Biochemist: What surface of the target does this nanobody cover?

Structural biologist: A mostly helical patch of a glycosyltransferase family 2 protein from Heyndrickxia coagulans, mixing acidic, basic and aromatic side chains. Every structure and effect on binding here is a computational prediction, not a measurement.

Biochemist: The target sequence is: MKVSVILPVYNVANYLDDCMESLARQTLPAYEIIAVDDGSKDGSRKVLKKWAARLPQLKVIRQKHSGAPGGPRNKGLALATGDYIHFLDPDDYIDHGFYGSSFACIRKHDPRYRRDE

The starting nanobody is: QVQLVESGGGLVQAGGSLRLACIASGRTSSISKTAWFRQAPGKEREFVAAIGFLGFSTYYGESVKGRFTISRDNAKNTVYLQMNRLKPEDTAVYFCAALELYNPGFRLPSAVDFWGQGTQVTVSS

Predicted structure:
């Protein structure tokens, strides 16, 4: 199973470590993680750089701020090469067995694979 | 069910160092962060430091930044707090803490799911 995770990042430095750790702890790892930095002005870029050094599947893309999460999500989707798409907001996290236990429910372009509150 | 046991507290002269250890047992894979808090007499518990489950993310209170270092050895289920250049105002009971859920409010005592019993640190002038 090849899951492409798309992370729209804008000024979320305080949340990114938890989000990234939840992805790094997965028993069935994501195939790729595409983090699109939508012109963040906080420490988000620094946090992403730290995690990119530790996670080979993490790709960090920077762009000019688009004003809404839809822009960076579309950018990430266009770059995705996996069989399944998971849009994950950087202020969320996932359980360490999430992709393994959810395999039968994951469909390409299905947004249901984020933490439900 | 997580149990936390602290060790390494004691009496030290100002400018000295101590290394605290927190050994976790039980369902340790459920932990998101392990933290140290401290409580001086007559004061509220205050956040000292925290470390993520994988050990890649570390967090420090302003009063200890640059002097204290948190680290972990996952093979031993142990989190360490290296305390350097200790001051009399560092005197407190130091508590190990574990959080199960990722919570941006992890610096607050109310976010803690499991507490250790504490270890006394006394820094003489």
């Amino acid at each position: 199973m090849k899951v492409s995770v798309i992370l729209p990042v804008y000024n979320v430095a305080n949340y990114l470590d938890d989000c990234m750790e939840s992805l790094a702890r997965q028993t069935l790892p994501a195939y790729e993680i595409i983090a699109v930095d939508d012109g963040s002005k906080d420490g988000s870029r620094k946090v992403l750089k730290k995690w990119a050094a530790r996670l080979p599947q993490l790709k960090v893309i920077r762009q000019k701020h688009s004003g809404a999460p839809g822009g960076p999500r579309n950018k990430g989707l266009a770059l995705a090469t996996g069989d399944y798409i998971h849009f994950l907001d950087p202020d969320d996290y996932i359980d360490h067995g999430f992709y393994g236990s959810s395999f039968a429910c994951i469909r390409k372009h299905d947004p249901r694979y984020r933490r439900d509150e | 069910q997580v149990q936390l046991v602290e060790s390494g507290g004691g009496l030290v002269q100002a400018g000295g160092s101590l290394r605290l250890a927190c050994i976790a047992s039980g369902r340790t894979s459920s932990i998101s962060k392990t933290a140290w808090f401290r409580q001086a007499p007559g004061k509220e518990r205050e956040f000292v430091a925290a470390i993520g489950f994988l050990g890649f993310s570390t967090y420090y209170g302003e009063s200890v930044k640059g002097r204290f270092t948190i680290s972990r050895d996952n093979a031993k289920n142990t989190v360490y707090l290296q305390m350097n250049r200790l001051k009399p105002e560092d005197t407190a009971v130091y508590f190990c803490a574990a959080l199960e859920l990722y919570n941006p409010g992890f610096r607050l005592p109310s976010a803690v799911d499991f507490w250790g019993q504490g270890t006394q640190v006394t820094v003489s002038s």

Where do they meet?

Structural biologist: Numbering each chain sequentially, with no antibody scheme, the binder's CDR1 loop reaches target Asp18 and Arg25. CDR2 runs across target Asp17, Glu21, Ala24, Arg25, Trp51 and Arg54, and CDR3 meets target Asp18, Glu21, Arg25 and Tyr93. Substitutions are always in the binder, and the residues they touch are the target's. Each round is compared with the parent sequence, the best so far.

Biochemist: We begin with Phe56Gln/Tyr102Arg/Pro104Glu. Phe56 rests on Trp51 and Arg54. Tyr102 lies against Asp18, Glu21 and Tyr93, hydrogen-bonding to Glu21 and Arg25, while Pro104 has no steady partner. Would this variant hurt the binder's grip?

Structural biologist: Yes, predicted binding weakens greatly, and no reliable pose emerges. Losing two aromatic contacts is the likely cause, though the substitutions can't be separated.

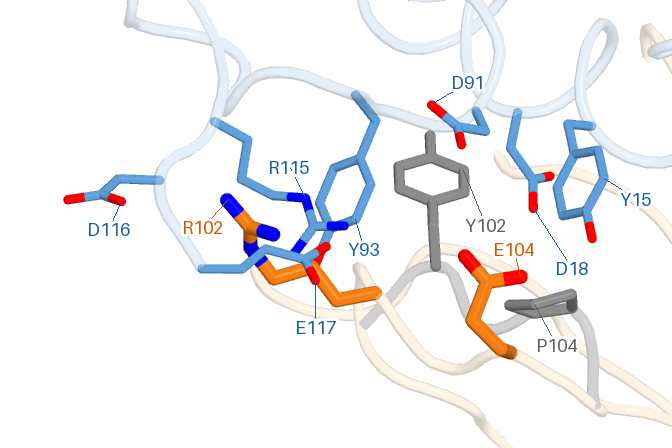
Tyr102Arg and Pro104Glu overlaid on the parent pose near target Tyr15, Asp18 and Tyr93, with old side chains gray, new ones orange and target residues blue. Each close-up shows one of several predicted models, with close polar atoms joined by dashes; the description keeps to bonds found in a majority of the models.

Biochemist: In CDR2, Ser57 touches and hydrogen-bonds to Asp17, and Tyr59 grazes Asp17 and Asp18. Does Ser57Ala/Tyr59Ala render the binder less effective?

Structural biologist: Yes, far less effective in the model, with no convincing placement. Two hydroxyls vanish beside acidic residues, and either loss could matter.

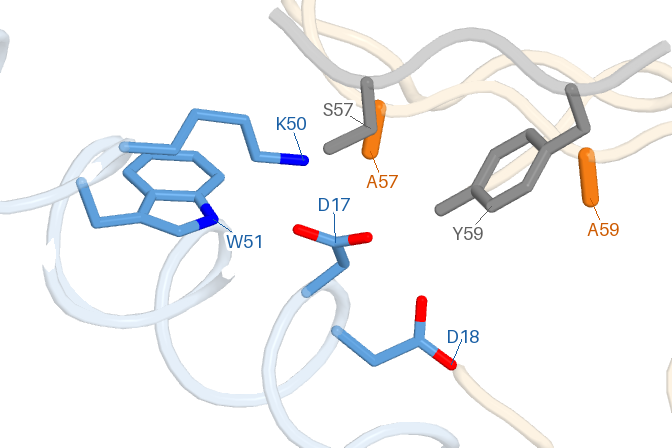
Ser57Ala/Tyr59Ala near target Asp17 and Asp18.

Biochemist: Does Ser57Thr, at that same Asp17 contact, make it a weaker binder?

Structural biologist: No, a stronger one by prediction, so it becomes the parent sequence. Thr57 sits against Asp17 without the hydrogen bond. Its extra methyl may improve the fit or steady the loop.

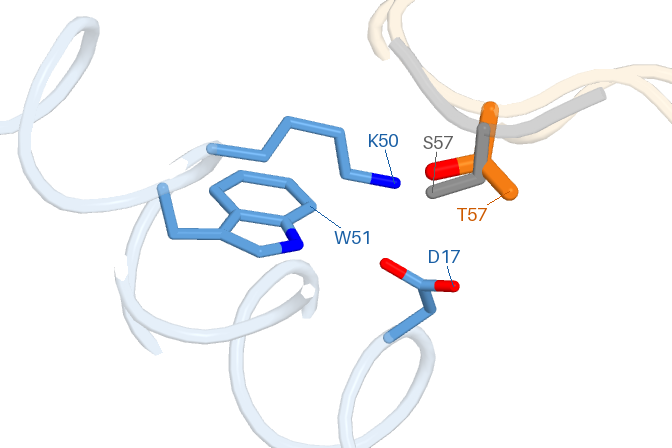
Ser57Thr beside target Asp17, Lys50 and Trp51.

Biochemist: Ile31's backbone hydrogen-bonds to Arg25, and Gly52 just brushes Glu21. Would Ile31Leu/Gly52Pro hurt the grip?

Structural biologist: Yes, the expected loss is large, and the pose becomes uncertain. Position 52 may lack room for a side chain, or position 31 may need isoleucine's shape.

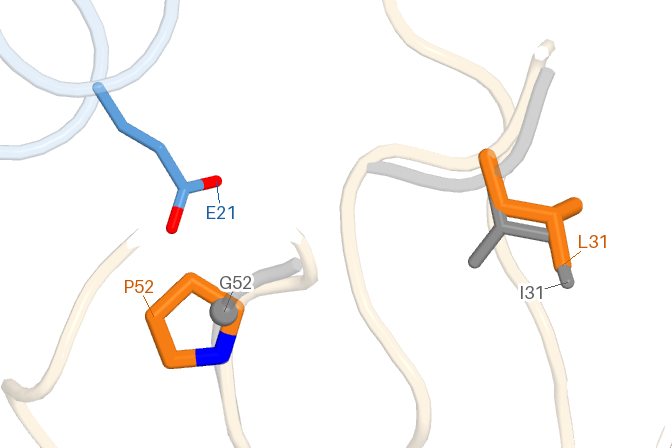
Ile31Leu/Gly52Pro overlaid on the parent pose near target Glu21.

Biochemist: Does Phe56Leu/Tyr102Arg, replacing the rings against Trp51 and Tyr93, render it less effective?

Structural biologist: Yes, much less, with no dependable complex predicted. Leucine is hydrophobic but lacks a flat face, and arginine could be repelled by target Arg25.

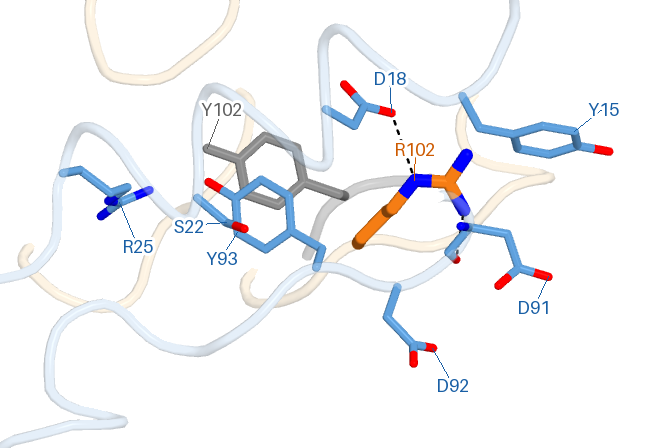
Tyr102Arg near target Asp18, Arg25 and Tyr93.

Biochemist: Ile31Phe/Tyr102Asn/Asn103Leu changes two Arg25 partners and Asn103, which skims Asp18. Does that make a weaker binder?

Structural biologist: Yes, far weaker as modelled, and its position is unresolved. Asparagine probably can't span tyrosine's contacts, though the other substitutions may contribute.

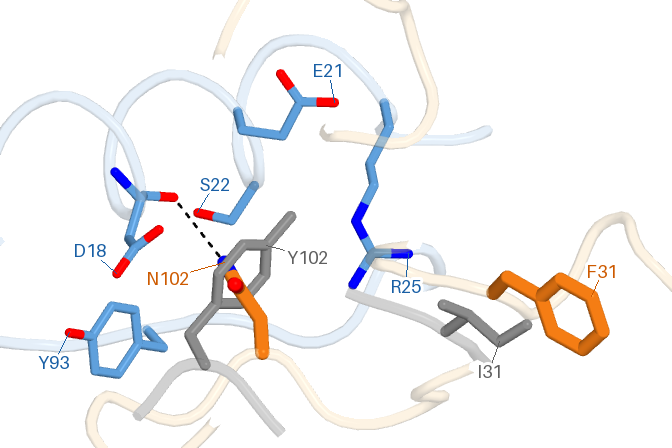
Tyr102Asn and Ile31Phe near target Glu21, Arg25 and Tyr93.

Biochemist: CDR1's Ser29 also bonds to Arg25 through its backbone, as Tyr102 does in its own way. Would Ser29Asp/Tyr102Ser hurt the grip?

Structural biologist: Yes, predicted binding weakens. Asp29 keeps the backbone bond and adds contact with His96. Ser102 bonds to Asp18 and touches Tyr93, which binder Ser32 now meets too. These gains apparently don't repay the lost tyrosine bonds to Glu21 and Arg25.

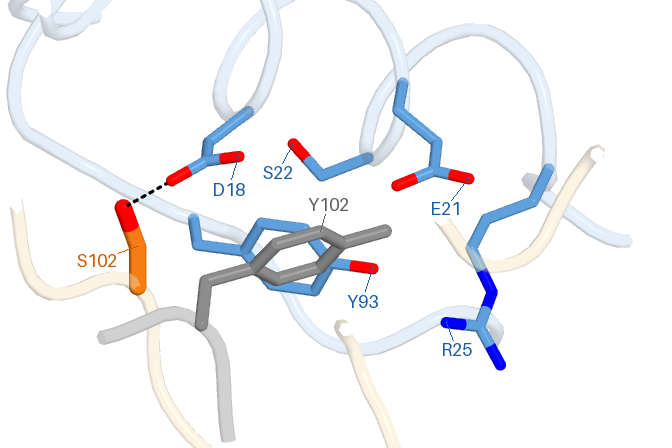
Tyr102Ser among target Asp18, Glu21, Arg25 and Tyr93.

Biochemist: Thr57 leans on Asp17. Does Thr57Arg render the binder less effective?

Structural biologist: Yes, the computed drop is steep, leaving no trustworthy pose. Arginine could pair with aspartate, but it is probably too long here, and target Lys50 is nearby.

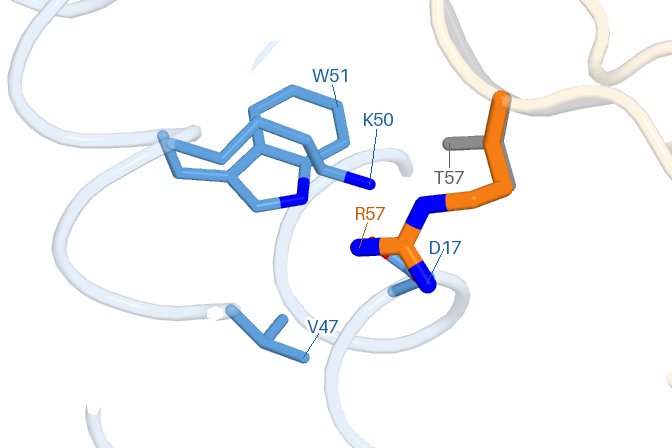
Thr57Arg overlaid on the parent pose near target Asp17, Lys50 and Trp51.

Biochemist: Tyr59 only skirts Asp17 and Asp18. Does Tyr59Arg make a weaker binder?

Structural biologist: Yes, a much weaker one is expected, with no settled placement. Such light contacts don't explain that, so the tyrosine may support the loop.

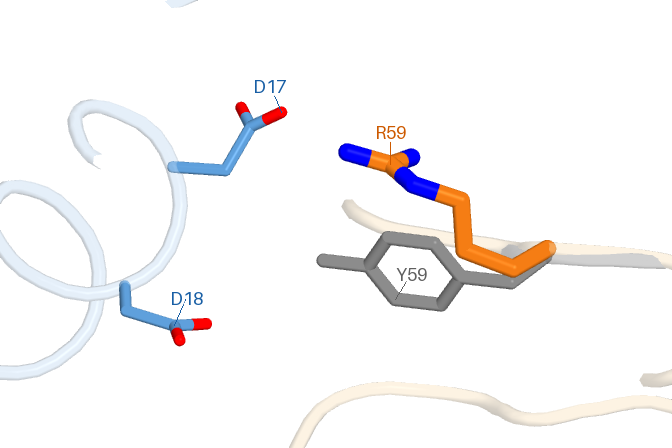
Tyr59Arg overlaid on the parent pose near target Asp17 and Asp18.

Biochemist: Would Phe56Tyr/Tyr102Lys, at the Trp51 contact and the bridge between Glu21 and Arg25, hurt the grip?

Structural biologist: Yes, severely in the prediction, and no clear pose survives. Position 56 stays aromatic, so I suspect the lysine, although the added hydroxyl could also interfere.

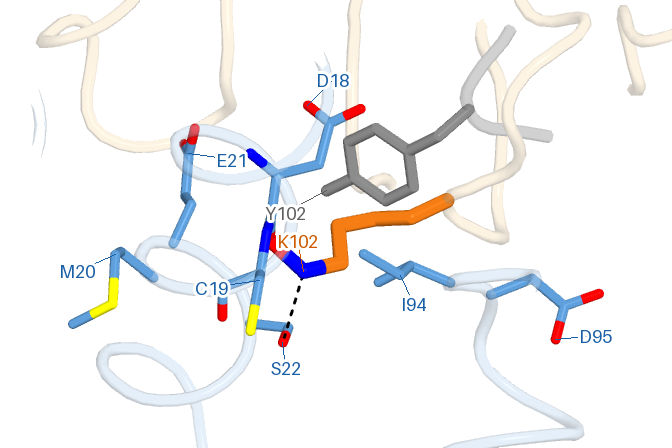
Tyr102Lys near target Asp18, Glu21 and Ser22.

Biochemist: Gly52 lies close to Glu21, and Thr57 against Asp17. Does Gly52Ser/Thr57Leu render it less effective?

Structural biologist: Yes, far less by computation, with no credible arrangement. Both residues grow, which may crowd CDR2 against the helix.

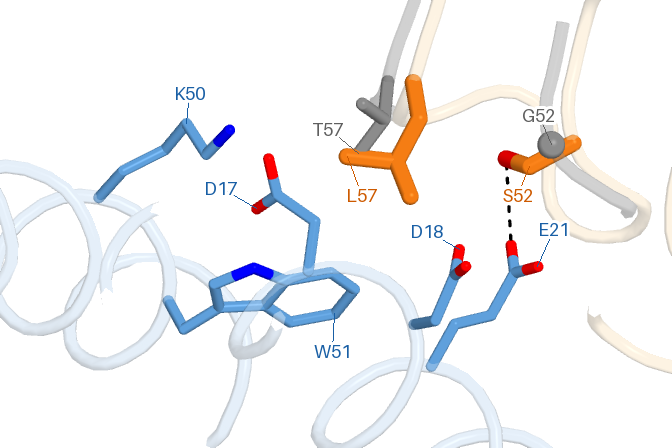
Gly52Ser/Thr57Leu near target Asp17, Asp18 and Glu21.

Biochemist: Ser32 makes glancing contact with Glu21 and Arg25, and CDR3's Leu101 with Tyr93. Does Ser32Ala/Leu101Lys make a weaker binder?

Structural biologist: No, it is predicted to be stronger, and both substitutions join the parent sequence. The contacts remain just as faint, so they don't explain the gain.

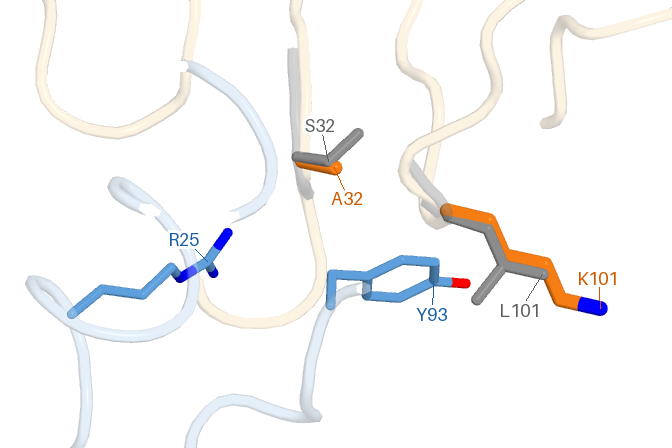
Ser32Ala/Leu101Lys near target Arg25 and Tyr93.

Biochemist: Phe53 rests on Arg25 and bonds to Glu21 through its backbone, between Gly52 by Glu21 and Phe56 on Trp51. Would Gly52Glu/Phe53Trp/Phe56Val hurt the grip?

Structural biologist: Yes, modelled binding falls sharply, without a reliable pose. Glutamate adds bulk and like charge beside Glu21, and valine removes a ring. Tryptophan's share is unknown.

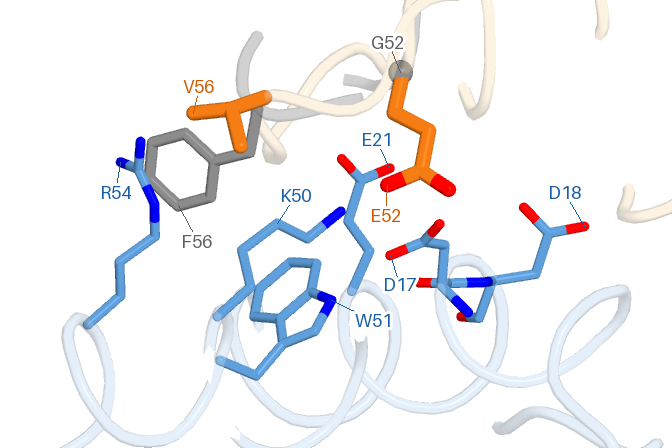
Gly52Glu and Phe56Val overlaid on the parent pose near target Glu21, Trp51 and Arg54.

Biochemist: Phe53Tyr/Gly105Asn changes that ring on Arg25 and a CDR3 glycine with no lasting contact. Does it render the binder less effective?

Structural biologist: No, more effective by prediction, and both carry forward. Tyr53 keeps the same contacts and Asn105 gains none. Tyrosine can suit an arginine neighbor, but neither substitution can claim the credit.

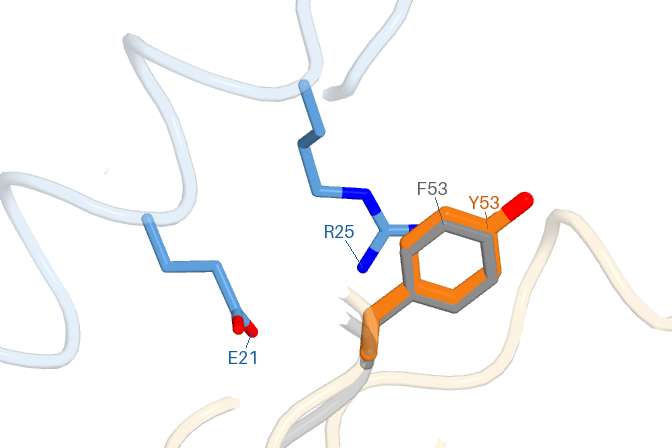
Phe53Tyr beside target Glu21 and Arg25.

Biochemist: Does Thr57Gly, removing the side chain against Asp17, make a weaker binder?

Structural biologist: Yes, far weaker in the model. Gly57 only brushes Asp17 and Lys50. New hydrogen bonds appear, from binder Phe56's backbone to Lys50, Tyr59 to Asp18 and Tyr102's backbone to Tyr93, yet they don't compensate. Threonine probably provides both fit and stiffness.

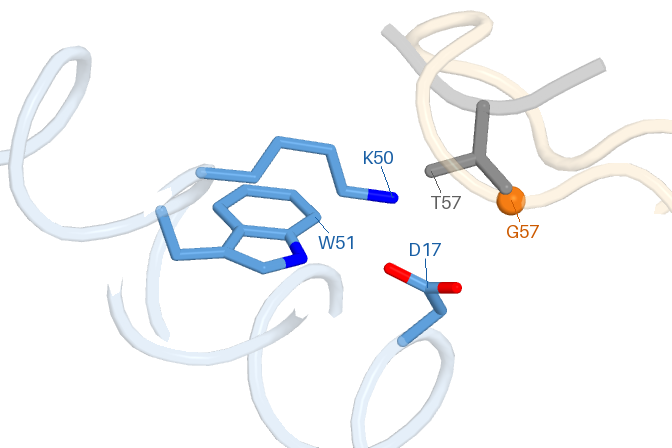
Thr57Gly near target Asp17, Lys50 and Trp51.

Biochemist: In CDR3, Leu99 and Leu108 have no stable target contact, and Asn103 skims Asp18. Would Leu99Gln/Asn103Gly/Leu108Lys hurt the grip?

Structural biologist: No, it should improve predicted binding, and all three enter the parent sequence. Gly103 makes a backbone hydrogen bond to Asp18, perhaps because glycine lets the loop approach. Gln99 and Lys108 stay clear of the target but could help indirectly.

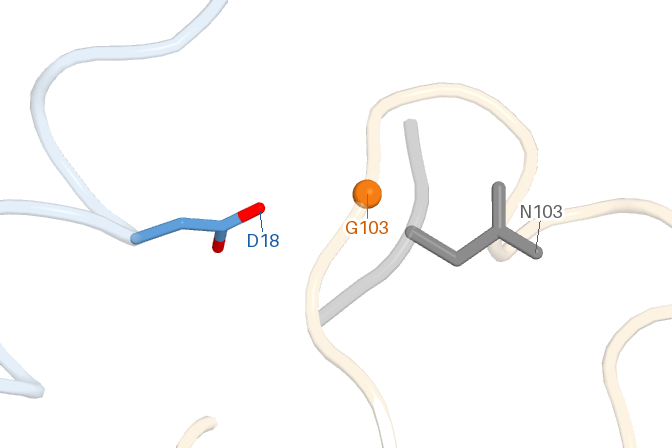
Asn103Gly beside target Asp18.

Biochemist: CDR2's Gly55 hardly reaches Glu21, and Tyr59 hardly reaches Asp17 and Asp18. Does Gly55Ala/Tyr59Phe render it less effective?

Structural biologist: Yes, much less in the prediction, with no firm placement. The contacts offer little explanation. The turn may need glycine, or Tyr59's hydroxyl may matter.

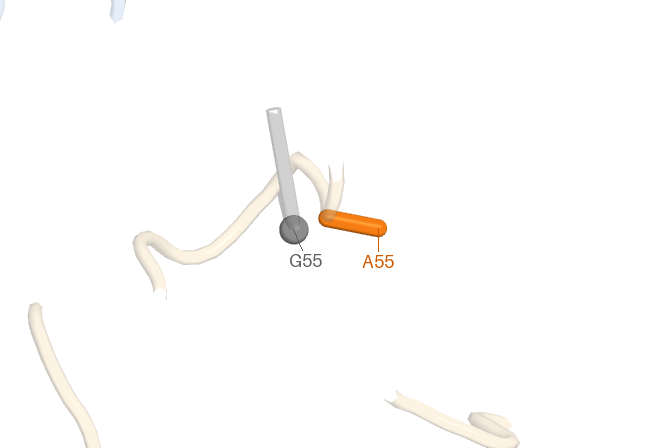
Gly55Ala, with no target residue close enough to draw.

Biochemist: Ile31 bonds to Arg25 through its backbone. Does Ile31Gly make a weaker binder?

Structural biologist: Yes, a far weaker one is expected, and the pose is indeterminate. Glycine still has those backbone atoms, so isoleucine's particular shape probably holds CDR1 in position.

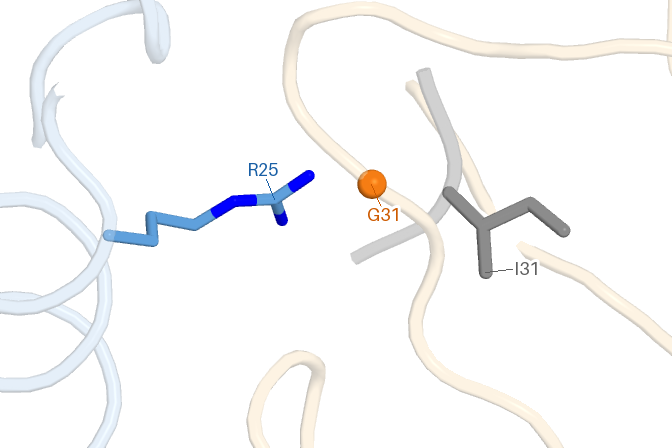
Ile31Gly overlaid on the parent pose near target Arg25.

Biochemist: Which design comes out best?

Structural biologist: The one carrying Ser32Ala/Phe53Tyr/Ser57Thr/Leu99Gln/Leu101Lys/Asn103Gly/Gly105Asn/Leu108Lys. Its predicted binding is far better than the start's, with a confidently modelled interface where binder Pro104 now rests on target Tyr15.

Its sequence is: QVQLVESGGGLVQAGGSLRLACIASGRTSSIAKTAWFRQAPGKEREFVAAIGYLGFTTYYGESVKGRFTISRDNAKNTVYLQMNRLKPEDTAVYFCAAQEKYGPNFRKPSAVDFWGQGTQVTVSS

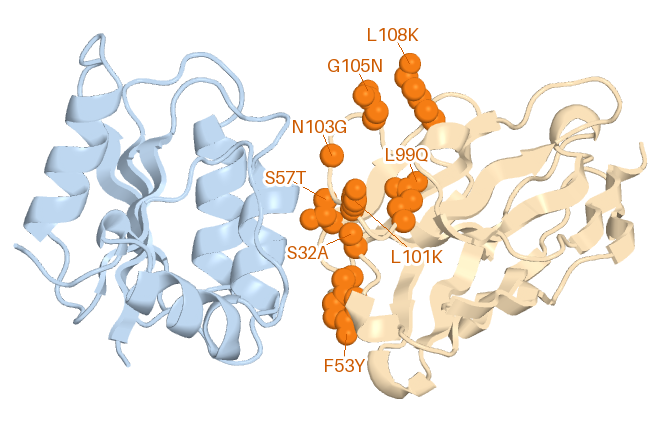
The final complex, with the target pale blue, the binder pale orange and side chains that differ from the start as orange spheres.

Biochemist: So what does this target want from a binder?

Structural biologist: The predictions favor a close fit around target Asp18, Glu21 and Arg25. Binder Ser29 and Ile31 offer backbone bonds to Arg25, Tyr53 and Leu54 do the same for Glu21 while covering Arg25, and Gly103 bonds to Asp18, which also forms a salt bridge with binder Lys33.

They favor tyrosine at binder position 102 to bridge Glu21 and Arg25, and phenylalanine at 56 against Trp51 and Arg54, though neither is ever changed alone. Position 57 does best with small, branched threonine against Asp17.

They argue against arginine at 57 or 59 despite the nearby acids, and against glycine at 31 or 57. On evidence from combined substitutions, they also favor keeping the binder's Gly52 and Gly55. Even a lightly touching residue can be costly to replace, probably because it shapes the loop.